The starting design was a 63-residue minibinder that lay with three strands against a DUF35 domain-containing protein from Alphaproteobacteria. All structures and binding outcomes described here were computed, and none was measured.

Target sequence: MNHHMRLKYTLPEGDLMHYFAALHRGDALASECSSCGDVAYPARVLCRICGSESVGWVNLSGKATVVQRVDGRNSSYALVRFTGADTLSTVALINPSSQVSTGQLSMPPADRPGLWLTLDKILKEDAHV

Starting binder sequence: NPDVEVFFFYDADGNIVAIVVEAEGESPETRRTIREAQRMKRELEKKYKQFVDLRVFYVPPQN

Computed backbone of the complex, before any changes:
Amino acid sequence: MNHHMRLKYTLPEGDLMHYFAALHRGDALASECSSCGDVAYPARVLCRICGSESVGWVNLSGKATVVQRVDGRNSSYALVRFTGADTLSTVALINPSSQVSTGQLSMPPADRPGLWLTLDKILKEDAHV
Amino acid sequence: NPDVEVFFFYDADGNIVAIVVEAEGESPETRRTIREAQRMKRELEKKYKQFVDLRVFYVPPQN
């Protein structure tokens, strides 16, 4: 009855709430391992390198470089490195028609949660790639 | 299956480092594909002792 919700939320509320809140603002809040200094984005509560649960928070600029890109029927996706992160991140592209290989973390589109990147604008004549 | 597509990203050694599932809904096939991707992530992480990023992106139906 009081539990009669059509939708159940299983968010990792305590440990990762700050990350998700920042993401919804378009801010890149990463985790930094207190033991080894590994900076992970998206943020992690357990260090992949040394297994420490002692992680802090660090704000990244949100700038990223595209390492790999795939173009699907409906959307495009990329493997990127956010500046300051030691990990790679998988993102969807806001503007897949752009061929620029750098971009900025974006607020997720309405009804499309996840990690989204807007590729930078070309400021000179178009490169043919 | 038109309801779901899967994409892979690789490191320089050819290891899978990310799995992307693009889903057009919550069909039984989509759910099965997501479970299989989750299993693959765990197996790859265990075998290679490295993180494999799994992301599911839902897209609006085209029709």

On the binder's first strand, Y10 made a backbone hydrogen bond to target Q68, while F7 and F9 rested on the surface around target V70 and Y77. On the second, V20 and E22 both met target Y77, and E22 also hydrogen-bonded to the target loop at N74 and S75. The third strand brought D53 and R55 against target T90, and F57 against target Y77, V91 and A92. From a binder loop, F51 reached target R44. Each new design was compared with its parent, the best design up to that point.

With F9L and D53E, the binder was predicted to bind far less tightly. In the parent, F9 lay across target Q68, R69, V70, Y77, A78, L79 and T90, and D53 hydrogen-bonded to T90. The variant could not be placed reliably on the target, and this design alone could not separate the two swaps.

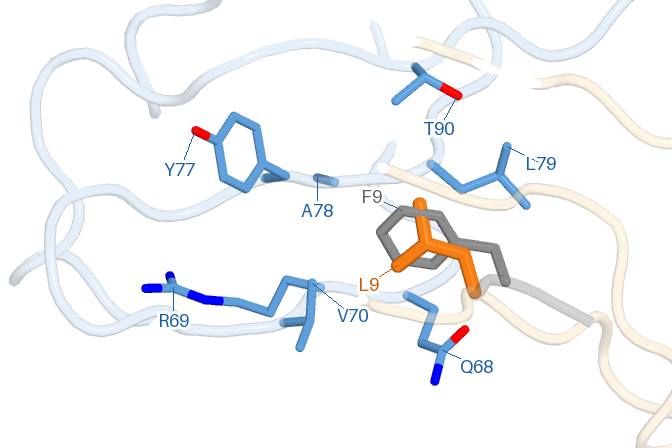
Binder F9L, with the old side chain in gray, the new in orange, and target Q68, R69, V70, Y77, A78, L79 and T90 in blue. Dashes in these pictures mark polar contacts in a single prediction; the discussion ignores those that don't recur across predictions.

The A18S swap left predicted binding about the same. On the second strand, alanine had only grazed target L79 and T90, whereas serine offered a hydroxyl that hydrogen-bonded to T90. The bond brought no clear advantage, and the parent was retained.

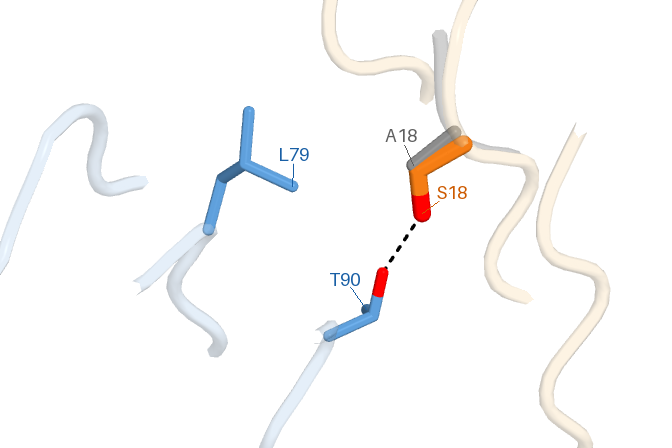
Binder A18S beside target L79 and T90.

In the modelled complex, the F9Y variant bound far less favorably than the parent and had no dependable pose. Tyrosine adds only a hydroxyl to the ring, which suggested that the site around target V70, A78 and L79 lacked either room or a hydrogen-bonding partner for it.

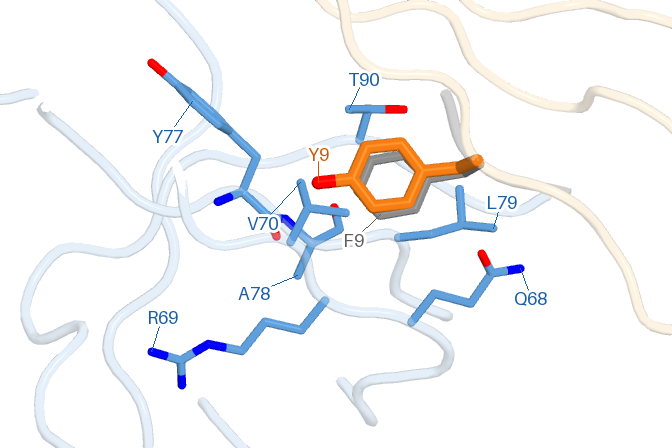
Binder F9Y laid onto the parent's pose, among target Q68 to V70, Y77 to L79 and T90.

F9L on its own was expected to weaken the complex greatly. Again no reliable pose emerged, so the earlier loss had not required D53E. Leucine is hydrophobic but smaller and branched, and probably could not cover the patch spanned by the flat phenyl ring.

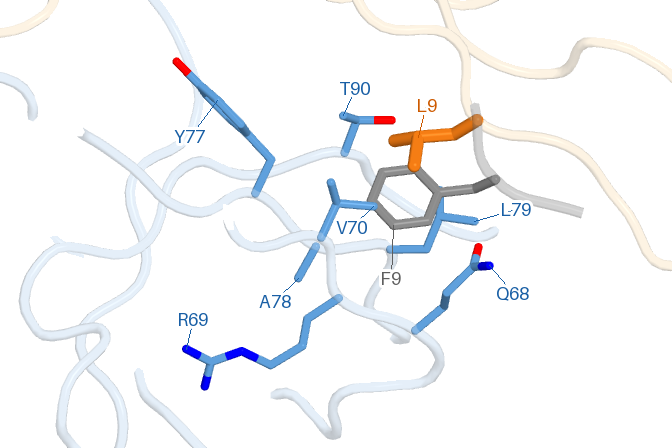
Binder F9L among target Q68 to V70, Y77 to L79 and T90.

With F57Y in place, the binder was predicted to bind better. The third-strand ring kept its contacts with target Y77 and A92, left V91, and now met G114, L115 and W116. It also hydrogen-bonded to the backbone of target A92 and L115, suggesting that here an added hydroxyl had partners waiting. Elsewhere, binder V20 gained contact with target T90, binder R55 reached target P42, and binder Y58 made a backbone hydrogen bond to target R112. This design became the parent.

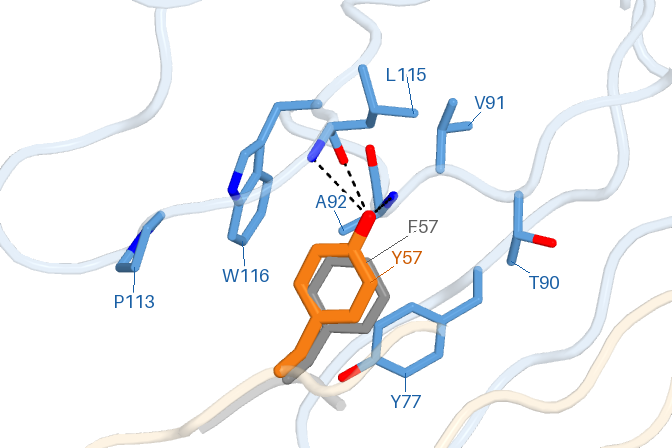
Binder F57Y with target Y77, T90, V91, A92, P113, L115 and W116.

With F51D, the modelled binder held the target about as tightly as before. The loop phenylalanine had leaned on target R44, and aspartate formed a salt bridge with it instead, while binder R55 lost target P42. One way of engaging the arginine seemed about as useful as the other, and the swap was not kept.

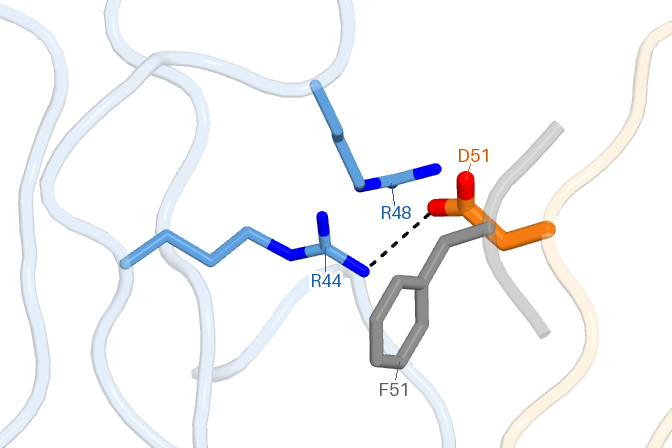
Binder F51D near target R44 and R48.

The Y57L swap sharply diminished predicted binding. Leucine touched only target Y77, giving up the packing on A92 and G114 to W116 along with the hydrogen bonds to the target backbone. Binder F51 also left target R44, and the backbone-mediated bonds from binder D53 to target T90 and binder Y58 to target R112 disappeared. Leucine apparently lacked both the reach and the polar tip that suited this site.

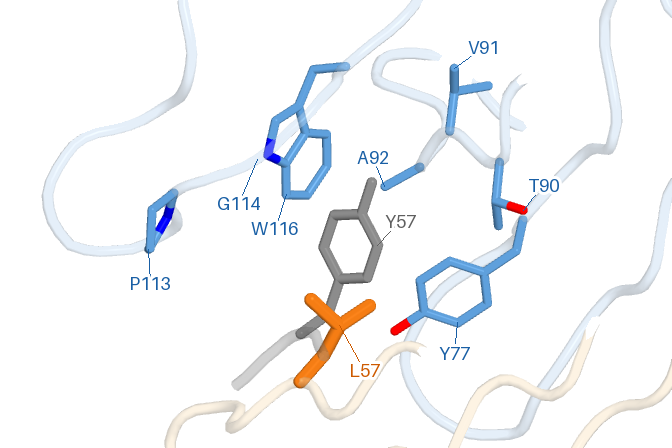
Binder Y57L with target Y77, T90 to A92, P113, G114 and W116.

In the computed complex, the V17F variant bound far less favorably than the parent. Valine on the second strand had merely brushed target L79, whereas phenylalanine packed against L79 and L88, and binder R55 lost target P42. These contacts did not explain so large a decline, although the bulkier ring may have strained the fit.

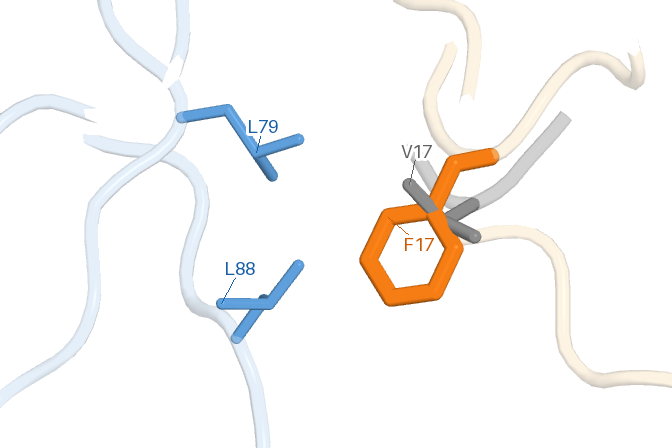
Binder V17F beside target L79 and L88.

Together, F9R and E24K were expected to weaken the complex severely, and no trustworthy pose was found. In the parent, the loop residue E24 formed a salt bridge with target R73 and a hydrogen bond to N74. Lysine reversed that charge, while arginine brought a charged group to the largely nonpolar site of binder F9. The earlier losses at position 9 made F9R a likely cause, but the two swaps were not separated.

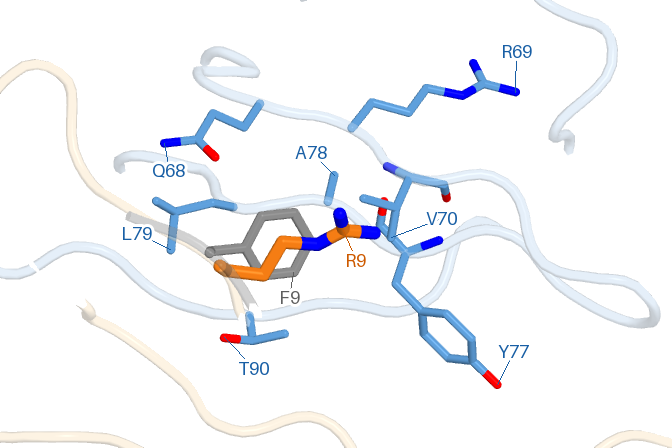
Binder F9R laid onto the parent's pose, among target Q68 to V70, Y77 to L79 and T90.

With E5Q and V20L in place, the binder was predicted to bind worse. Binder position 5 stayed at the fringe of target G72 and R73, while L20 kept target Y77 but lost T90. Binder F7 and E22 gained contacts along target D71 to R73, but F7 left target Y77, Y57 left target W116, and R55 left target P42. The larger leucine may have displaced its neighbors, though neither swap was tested alone.

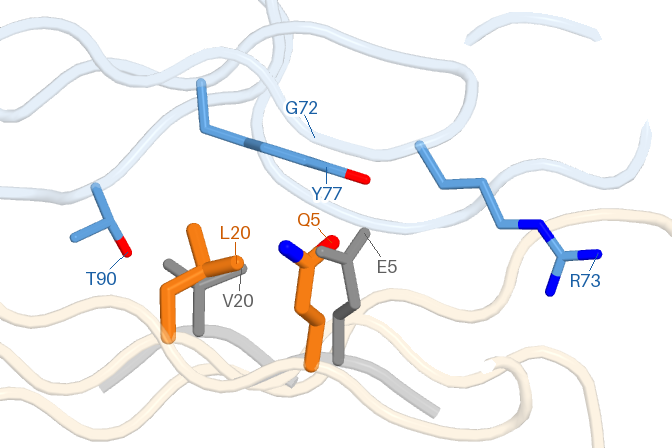
Binder V20L and E5Q with target G72, R73, Y77 and T90.

With R55H and P60D, the modelled binder held the target less tightly. The shorter histidine on the third strand kept target T90 but no longer reached P42. In the following loop, aspartate replaced the packing of proline on target R112 with a salt bridge. Binder Y58 lost its backbone bond to that arginine, and binder V20 left target T90. The new charge pair apparently did not offset these losses, which could not be assigned to either swap.

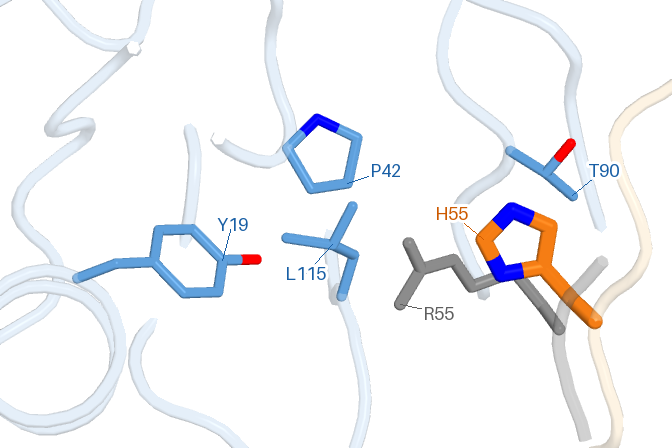
Binder R55H with target Y19, P42, T90 and L115.

The A18S swap, now made in the parent carrying Y57, enhanced predicted binding. Where alanine had scarcely met target L79 and T90, serine both hydrogen-bonded to T90 and packed against it. Binder V20 lost its contact with T90, binder D53 its bond to the T90 backbone, and binder R55 its contact with target P42. Since the same swap had been neutral in the starting design, its benefit seemed to depend on Y57, perhaps through a small change in how the strands were seated. This design became the parent.

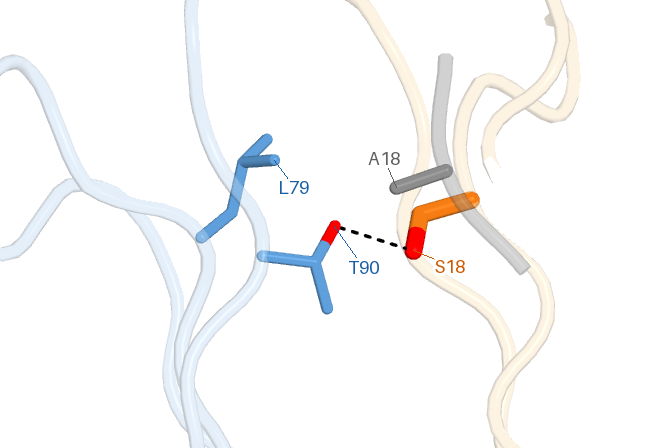
Binder A18S beside target L79 and T90.

In the computed complex, the variant with F8Y and F9N bound far less favorably than the parent. Binder position 8 only skimmed target V70 with either ring, but asparagine at position 9 retained just target Q68 from the broad patch that phenylalanine had covered. Binder E22 lost its bond to the backbone of target S75, and binder V59 left target N74, although contacts with target L79 and T90 were gained elsewhere. The vacated patch was the likeliest explanation, even though F9N was not tested alone.

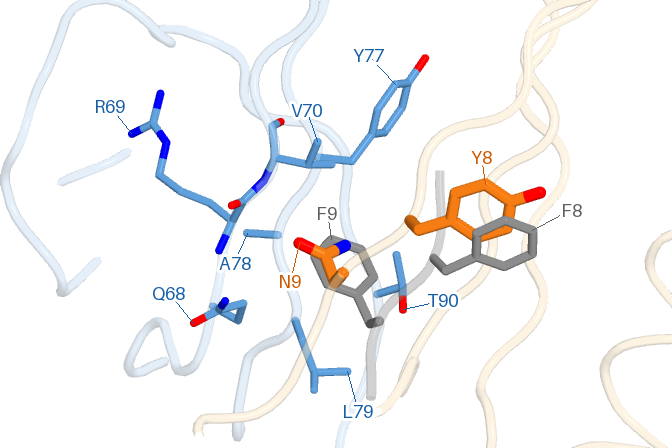
Binder F9N and F8Y with target Q68 to V70, Y77 to L79 and T90.

S18Y was expected to weaken the complex greatly. Serine had sat against target T90 and hydrogen-bonded to it, whereas the tyrosine variant had no reliable placement. Both alanine and serine had been accommodated here, so the space was probably too narrow for an aromatic ring, even one bearing a hydroxyl.

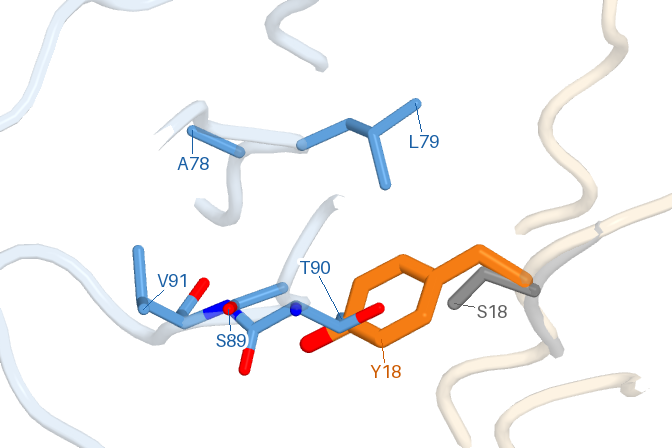
Binder S18Y laid onto the parent's pose, with target A78, L79, S89, T90 and V91.

With E24R and V59L in place, the binder was predicted to bind better. Arginine gave up the glutamate's salt bridge to target R73 and hydrogen bond to N74, remaining only in light contact with N74. In another binder loop, leucine lay against N74 as valine had. Binder E5 gained packing on target R73, and binder E22 lost its bond to the backbone of target S75. These contacts did not readily explain the improvement, and neither swap could be credited alone. Both were carried into the new parent.

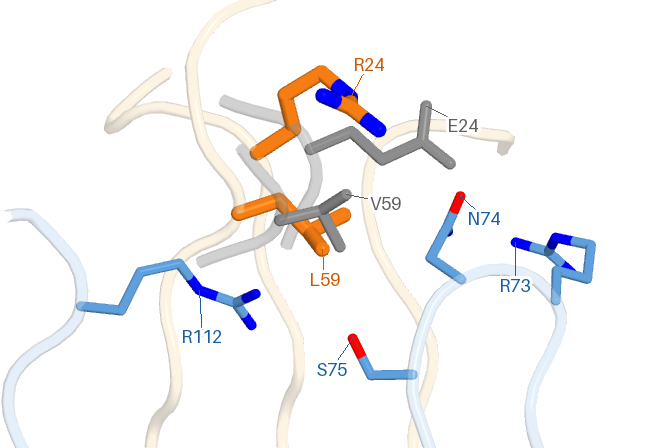
Binder V59L and E24R with target R73, N74, S75 and R112.

With P60I, the modelled binder held the target less tightly. Proline had rested on target R112, while isoleucine made no lasting contact. Farther away, binder E5 lost its hydrogen bond to the backbone of target R73, and binder E22 its bonds to target N74 and S75. The rigid proline ring may have held the loop in a useful shape, which would also fit the decline of the design containing P60D.

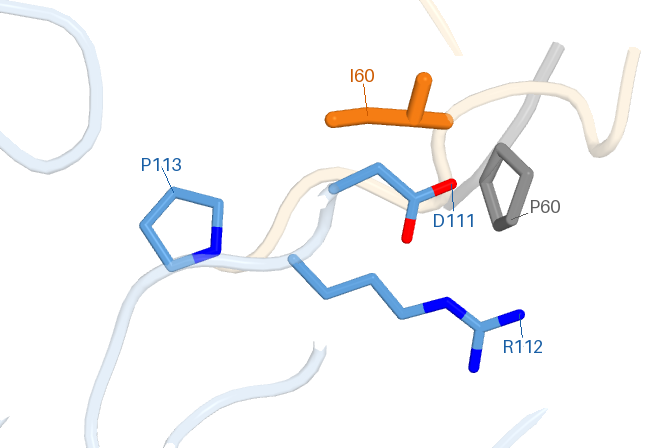
Binder P60I near target D111, R112 and P113.

The F51Y swap roughly preserved predicted binding. Phenylalanine in this parent only grazed target R44, and tyrosine packed against it, while binder Y57 lost target G114. As with aspartate, the exchange mattered little at this loop position, and it was not kept.

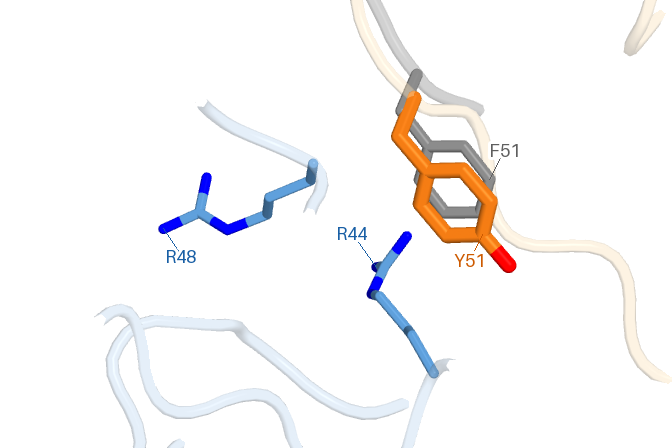
Binder F51Y near target R44 and R48.

In the computed complex, the D53F variant bound less favorably than the parent. The ring lay against target T90 but could not supply the hydrogen bond that aspartate had made. Binder E5 gained target G72, while binder Y57 lost its packing on target G114 and L115. A small polar partner seemed to suit the threonine better, and the added bulk may have shifted the third strand.

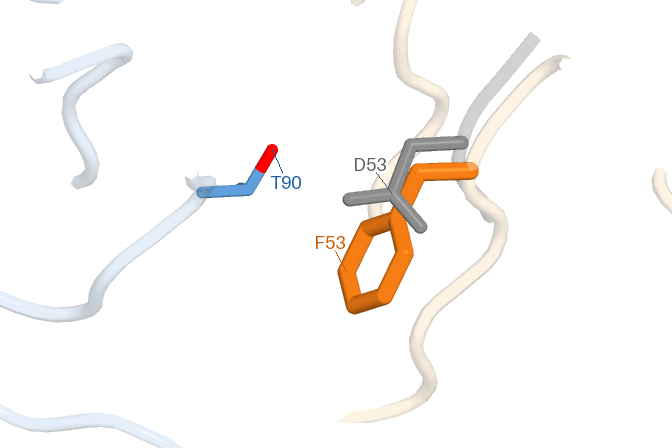
Binder D53F beside target T90.

The best design overall carried A18S, E24R, F57Y and V59L. It was predicted to bind far better than the starting design, and its interface was modelled with confidence.

Final binder sequence: NPDVEVFFFYDADGNIVSIVVEARGESPETRRTIREAQRMKRELEKKYKQFVDLRVYYLPPQN

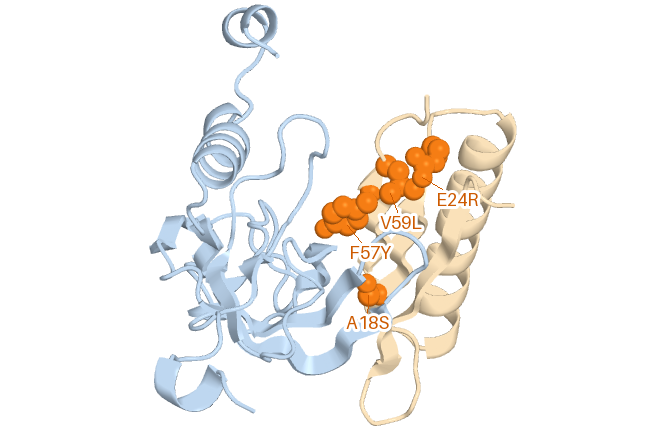
The whole final complex, with the target in pale blue, the binder in pale orange, and the side chains changed by A18S, E24R, F57Y and V59L as orange spheres.

Taken together, the predictions favored a binder anchored by two aromatic residues with different requirements. Position 9 called for phenylalanine across target Q68 to V70, Y77 to L79 and T90, and every design with leucine, tyrosine, arginine or asparagine there fared far worse. Position 57 was best served by tyrosine, which packed from target Y77 to W116 and bonded to the backbone of A92 and L115. Around these anchors, the best design kept binder F7, V20 and E22 on target Y77, binder E5 on target R73, and backbone bonds from binder Y10 and Y58.

Near target T90, the predictions favored small hydrogen-bonding side chains, namely aspartate at binder position 53 and, once Y57 was present, serine at 18. Aromatic bulk at 17, 18 or 53 was best avoided, even where it added packing. In the binder's loops, proline was preferred at 60, R24 and L59 were favored as a pair, and position 51 accepted phenylalanine, tyrosine or aspartate with little change in predicted binding.